# Fitting a minibinder to an aromatic patch on a YokE-like PH domain

A tryptophan sits on a strand of the target, just before a helix begins, in a site otherwise rich in phenylalanines. The target is a YokE-like PH domain-containing protein from unclassified Candidatus Saccharibacteria, and the binder was a 74-residue minibinder.

Target sequence: MDKGTEKLYDVAIKAHDILFSANTVFPFTLFPNTITIDREKVTIVHRPFFRMAKIVSVRIHDLLNVESDVGPFFGTLHLTSRYFLNNPESINFLWRSETAKAQRLLQGYIIAQHEKVNCSNIPKDELIVLLDDLGRGASD

Starting binder: SNDDDDYIITKKGKRIYQYEVEKLGYGKPAKNKKQAKKKIEVAEEFLENDEFKLSKLDKKATRAEIKELEKFLQ

The predicted pose of the binder on its target:
């Protein structure tokens, strides 16, 4: 196997390195909607009907803002990117704790980008902790 | 409680925790009549409690699932 093929394979594996994944609590007739955050993108899979899926991926580099609305039991995550300025992408019915975790990780990515931090060489488990800490805001 | 786990609250005030809802295997066929009845109970809580903020489309899907589970009970 030549070095070029090995490098492409390594890049492909890192692009699928999953930092966070959650299913919506939509209890029964539809497959749950899914949010997945890897090193390169956030992906939302909407499953409005059996055997039908709408997949939206937003590269971390294109992510402008992340917001959450938290109700008594569940939360909704809203993603704003340069492709969705007027129609932010949303995923509803996440558990409250999963909504908060996803929001912190994505906010951490936005902060890391603004600070020009290179996250590509940070091990997955360390990266999750660092992004989570960044997403909680500046330390007091 | 809210301390360490996520939950929903039934109309009688009982807490149903995240792990209990996840054990029901939503999106999968019911294994037996007991599980089907429990899936219906939870689905009805989603319909009846406005705090869950289901859209009209979500409510329609929820009612359709209840009907499928009721067929399983027949």
């Amino acid at each position: 196997m030549d070095k070029g093929t090995e490098k492409l394979y390594d890049v492909a594996i890192k692009a699928h390195d999953i930092l966070f994944s959650a299913n919506t609590v939509f209890p029964f007739t539809l497959f749950p909607n899914t949010i997945t955050i890897d090193r390169e993108k956030v992906t939302i899979v909407h499953r409005p009907f059996f055997r039908m899926a709408k997949i939206v991926s937003v590269r971390i580099h294109d992510l402008l803002n992340v917001e959450s609305d938290v109700g008594p039991f569940f939360g909704t995550l809203h993603l704003t990117s340069r492709y969705f300025l007027n129609n932010p992408e949303s995923i509803n019915f996440l558990w409250r704790s999963e909504t908060a975790k996803a929001q912190r990780l994505l906010q951490g990515y936005i902060i890391a980008q603004h600070e020009k931090v290179n996250c590509s060489n940070i091990p997955k488990d360390e990266l999750i902790v660092l992004l989570d800490d960044l997403g909680r805001g500046a330390s007091d | 409680s809210n301390d360490d786990d996520d939950y929903i609250i039934t109309k009688k005030g009982k807490r149903i925790y995240q792990y209990e809802v996840e054990k029901l295997g939503y999106g999968k066929p019911a294994k037996n009549k007991k599980q089907a009845k429990k899936k219906i109970e939870v689905a009805e809580e989603f319909l009846e409690n406005d705090e869950f903020k289901l859209s009209k489309l979500d409510k329609k899907a929820t009612r359709a699932e209840i009907k499928e589970l009721e067929k399983f009970l027949q």

In the starting model, that tryptophan, Trp95, lay against binder residues Asp6, Ile8, Gln18 and Val21. The target's Phe73 and Phe74 met the binder's Ile8 and Phe52, among others. On another target loop, Phe28 was surrounded by binder Tyr26, Ala43, Thr62 and Glu65.

A script chose the edits and applied each trial to the running best. All structures and binding effects here were computed, and none has been tested by experiment.

## Around Trp95 and its neighbors

Trial 1, Asp6Tyr + Lys53Tyr, was predicted to bind far worse. The binder's Asp6, in a loop, had rested against target Trp95 and hydrogen bonded to Ser97, including its backbone, while binder Lys53 only grazed target Phe93. The variant could not be placed reliably. Losing the aspartate's hydrogen bonds is a plausible cause, although the two edits were not separated.

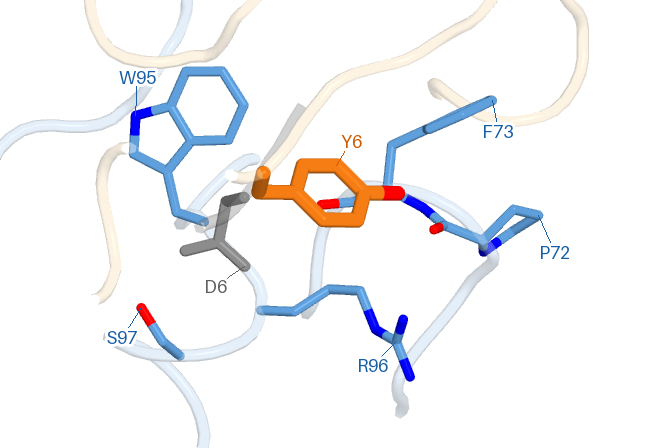
Asp6Tyr laid onto the earlier design's pose, with the old side chain in gray, the new one in orange and target residues including Trp95 and Ser97 in blue. Here and below, any dashes link polar atoms that lie close in one sampled model; the text goes by what most predictions agree on, which may be fewer bonds.

Ile8Phe + Ala43Gly, in trial 2, left predicted binding about the same. On the binder's first strand, phenylalanine met target Phe73, Phe74 and Trp95, just as isoleucine had. In the second helix, removing alanine's methyl group left position 43 only brushing target Phe28. Both edits may have been harmless, or their effects may have cancelled. Neither was kept.

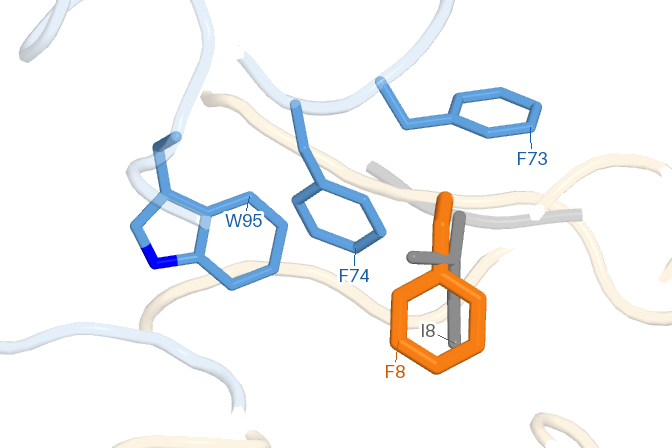
Ile8Phe beside target Phe73, Phe74 and Trp95.

With Glu22Tyr + Glu65Lys in trial 3, the modelled interaction got much weaker. Binder Glu22, in the first helix, had been near the like charge of target Glu98, and binder Glu65, in the third, had leaned on target Phe28 and Thr29. No dependable arrangement emerged to show which edit did the harm.

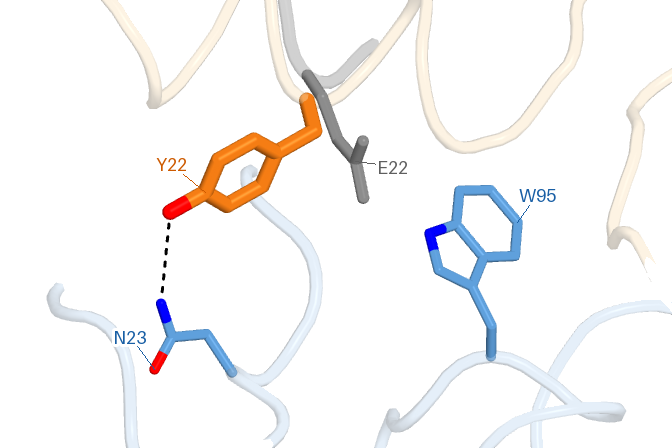
Glu22Tyr with target Asn23 and Trp95.

Trial 4 made Glu22Phe alone, and predicted binding was weaker. Removing a negative charge near target Glu98 might have been expected to help, yet the binder's placement became uncertain. Together with the previous trial, this suggests that an aromatic ring suited position 22 poorly, whatever repulsion it relieved.

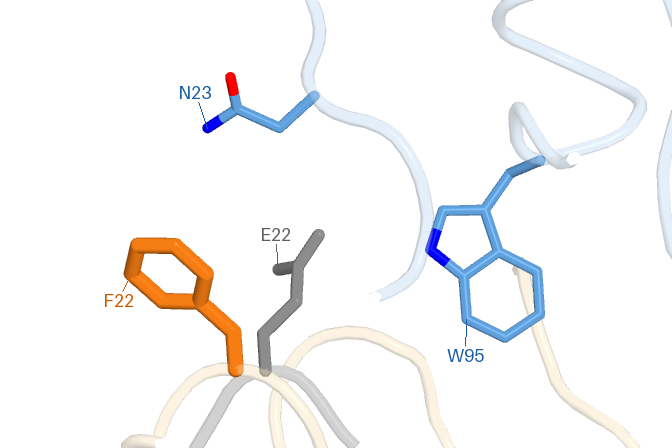
Glu22Phe near target Asn23 and Trp95.

## The phenylalanine patch and its margins

Ala64Glu, the edit in trial 5, was predicted to be tolerated, without a gain. Neither residue made a lasting contact with the target from this spot on the binder's third helix, which probably explains why the added charge mattered so little.

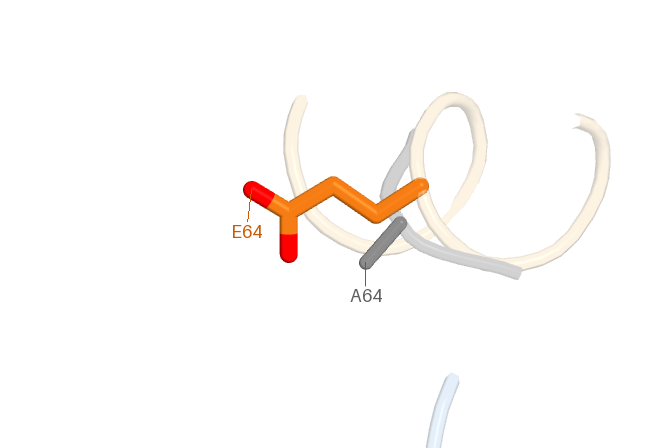
Ala64Glu, with no target residue close enough to be drawn.

Trial 6 combined Glu51Val + Ala64Ser and came out about level by the score. In a binder loop, Glu51 had skimmed target Pro72 and Phe73, whereas valine settled against Phe73. Binder position 64 again had no steady partner. The new hydrophobic contact brought no evident benefit, and the edits were dropped.

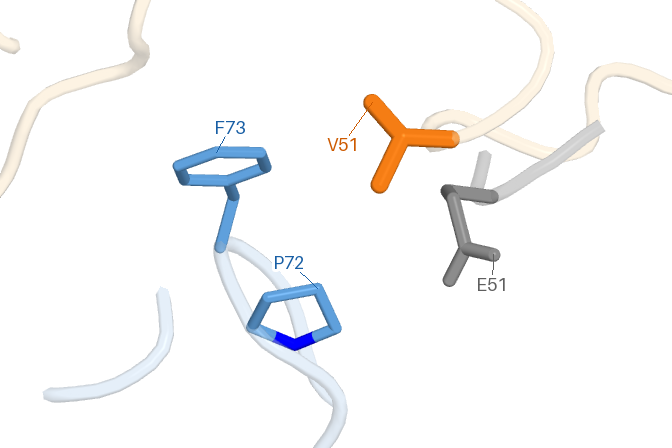
Glu51Val next to target Pro72 and Phe73.

In trial 7, Phe46Gln was predicted to be damaging. Phe46, on the binder's second helix, had packed against target Phe74, and with glutamine there the complex had no trustworthy pose. A polar amide was probably a poor substitute for a broad, nonpolar ring in this hydrophobic setting.

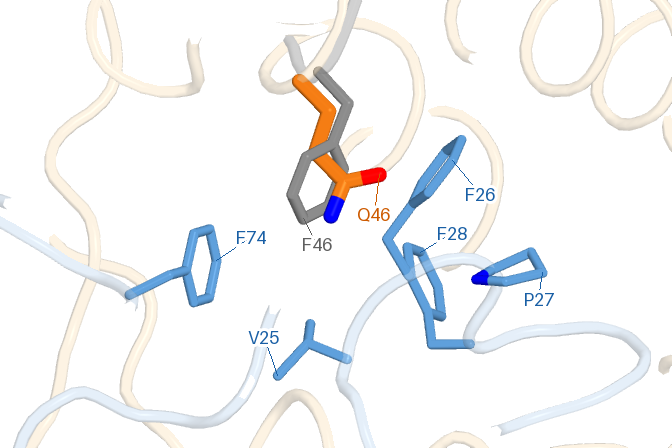
Phe46Gln among target residues including Phe26, Phe28 and Phe74.

Tyr26Asp + Glu51Lys made trial 8 inferior by the score. The binder lost the loop tyrosine that had lain against target Phe28, and its charge was reversed beside target Pro72 and Phe73. A short, charged aspartate seems an unsuitable partner for Phe28, but paired edits and an uncertain pose left the cause open. The starting design remained the running best.

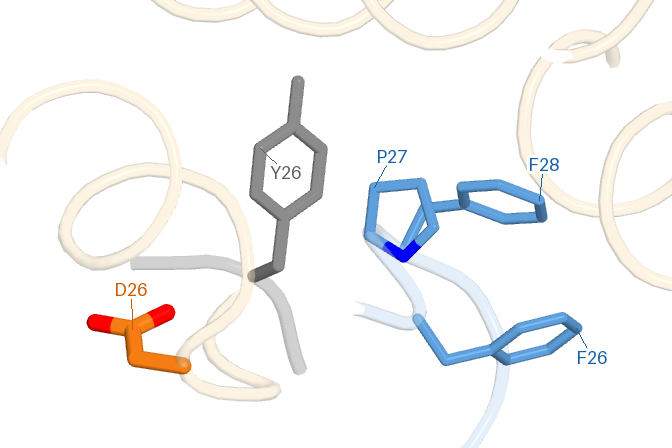
Tyr26Asp laid onto the earlier design's pose, with target Phe26, Pro27 and Phe28.

## The helix beside Trp95

Trial 9 introduced Gln18Arg, which was predicted to bind better. Glutamine, on the binder's first helix, had packed against target Trp95. Arginine preserved that contact and added a salt bridge to target Glu98. Its long side chain can lie along a ring while presenting a positive charge, which probably suited this corner of the site.

Elsewhere, binder Asp5 gained a salt bridge with target Arg96, and binder Glu22 was no longer close to the like charge of target Glu98. This design became the running best.

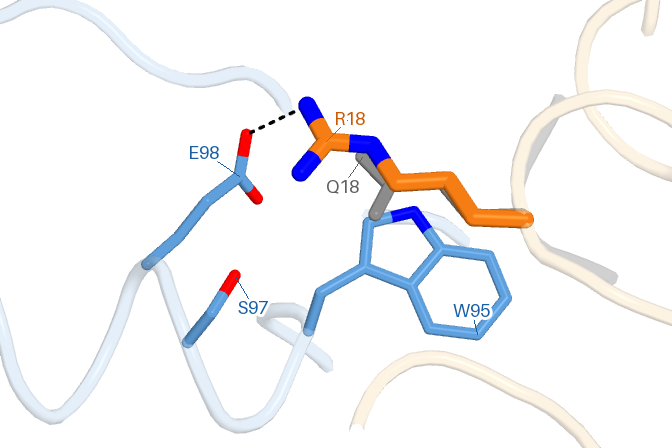
Gln18Arg with target Trp95, Ser97 and Glu98.

## The strand facing Phe73

Predicted binding hardly moved with Ile9Lys in trial 10. Lysine, on the binder's first strand, lay against target Phe73 as isoleucine had, presumably using the hydrocarbon part of its side chain. The salt bridge from binder Asp5 to target Arg96 disappeared at no apparent cost, suggesting that it contributed little.

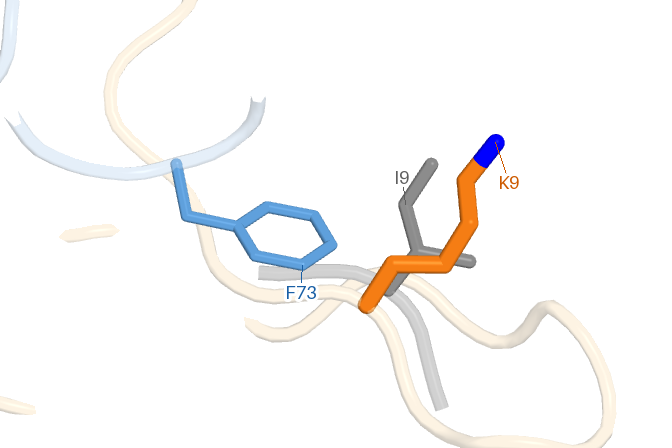
Ile9Lys beside target Phe73.

Trial 11, Ile9Val, was likewise neutral by the score. Valine is one carbon smaller than isoleucine but still reached target Phe73, so that carbon appeared dispensable.

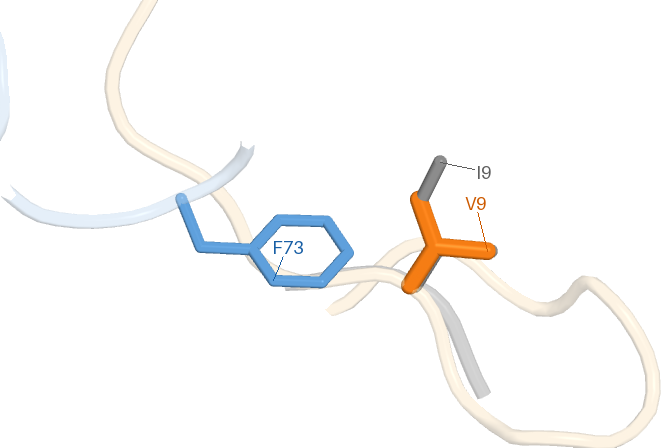
Ile9Val beside target Phe73.

Ile9Asn + Lys53Arg was predicted to be tolerated in trial 12, again with no advantage. Even polar asparagine maintained the contact with target Phe73, while arginine, like lysine before it, only grazed target Phe93. Binder Thr62 picked up a contact with target Phe26. Position 9 seemed to accept varied chemistry, and the running best still carried only Gln18Arg.

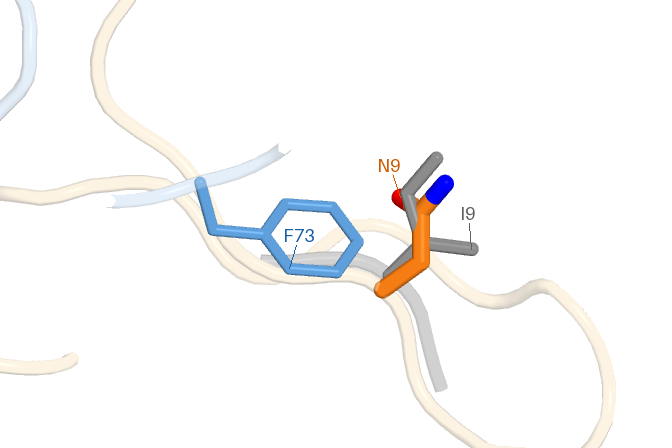
Ile9Asn beside target Phe73.

## The loops bearing Phe28 and Phe73

After Glu65Gln in trial 13, the modelled interaction was essentially unchanged. In the running best, binder Glu65 made only a glancing contact with target Thr29, and glutamine touched Thr29 and Leu30 just as lightly. Binder Asp6 also stopped packing against target Ser97. The negative charge at position 65 appeared unnecessary, but the edit was not retained.

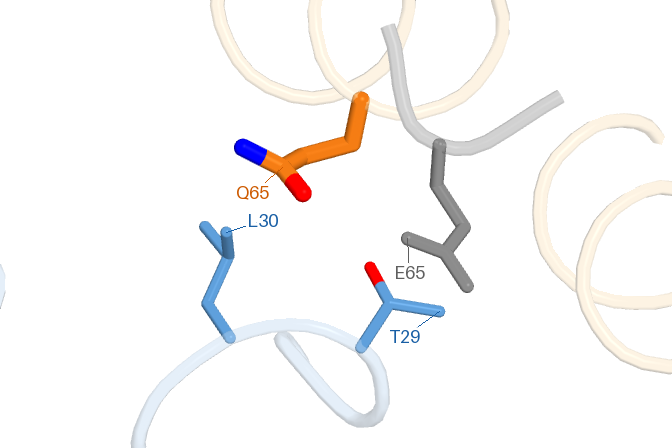
Glu65Gln near target Thr29 and Leu30.

Trial 14, Phe52Trp, gave weaker predicted binding. From its binder loop, tryptophan still met target Phe73 and Phe74, but the binder shifted and its Asp5 lost the salt bridge to target Arg96. Since that bridge had been expendable in trial 10, the likelier explanation is that the larger ring disturbed the fit.

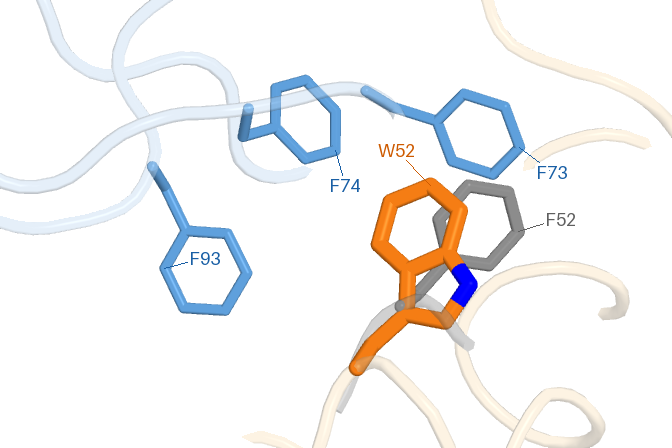
Phe52Trp with target Phe73, Phe74 and Phe93.

With Tyr26Leu + Glu65Tyr in trial 15, the modelled interaction got much stronger. Leucine preserved the binder loop's contact with target Phe28, and the tyrosine at position 65 packed against that same ring, where glutamate had merely brushed target Thr29. Binder Glu22 also gained a hydrogen bond to target Trp95, while binder Lys28 and Glu51 settled against target Leu30 and Pro72, respectively.

A more complete hydrophobic enclosure of Phe28 is a reasonable interpretation, though neither edit can take the credit alone. Both joined Gln18Arg in the running best.

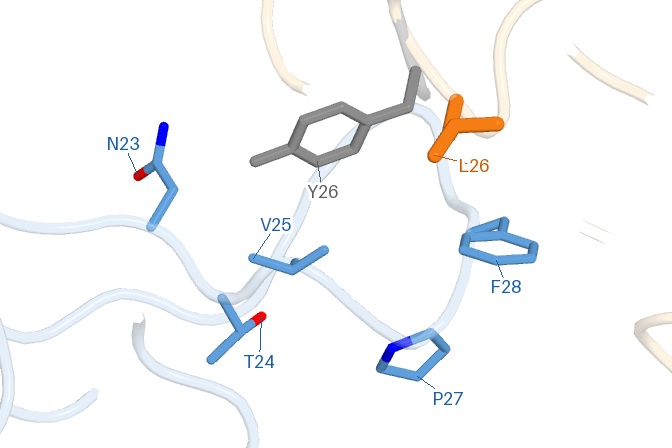
Tyr26Leu with target residues including Val25, Pro27 and Phe28.

Trial 16, Ile9Lys + Tyr65Trp, was superior by the score. Lysine maintained the contact with target Phe73, and tryptophan the one with target Phe28. New packing appeared between binder Pro29 and target Leu30, and between binder Glu51 and target Phe73. Ile9Lys alone had been neutral, so tryptophan's broader ring is the likelier source of the gain, although that earlier test used a different background. Both edits were kept.

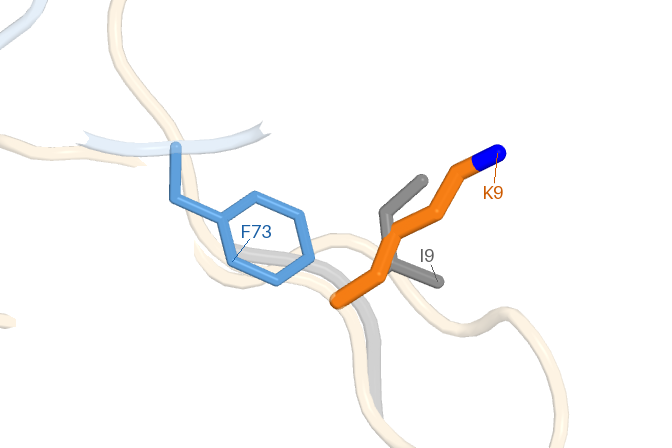
Ile9Lys next to target Phe73.

## The whole interface

The overall best design carried Ile9Lys + Gln18Arg + Tyr26Leu + Glu65Trp. It was predicted to bind far better than the start, and its interface was modelled with confidence.

Final binder: SNDDDDYIKTKKGKRIYRYEVEKLGLGKPAKNKKQAKKKIEVAEEFLENDEFKLSKLDKKATRAWIKELEKFLQ

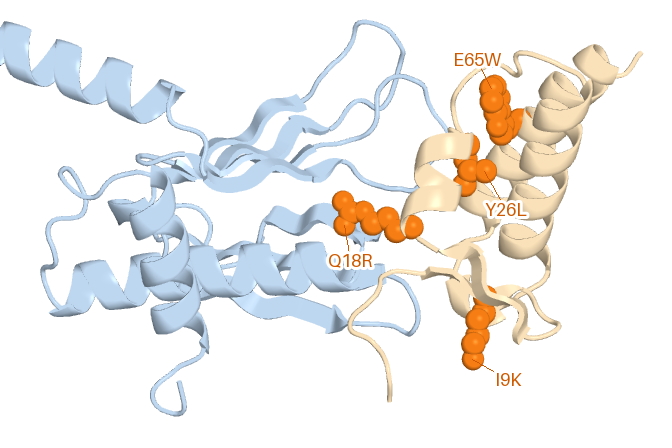
The final complex, with the target in pale blue, the binder in pale orange and side chains that differ from the start as orange spheres.

The predictions favor a binder that covers this target's aromatic rings with well-fitted nonpolar side chains. Around target Phe28, that means leucine at binder position 26 together with a large aromatic at 65, with tryptophan in the best combination tried. Around target Phe73 and Phe74, it means keeping the binder's Phe46 and Phe52, with a hydrophobic residue at 8. Beside target Trp95, the predictions favor arginine at binder position 18 to pair with target Glu98, and probably aspartate at 6 to hydrogen bond with target Ser97.

Binder positions 9 and 64 appear permissive. The models argue against glutamine at 46, the bulkier tryptophan at 52 and an aromatic ring at 22. Tyrosine at 6, aspartate at 26 and lysine at 65 also look best avoided, though each was seen only alongside another edit.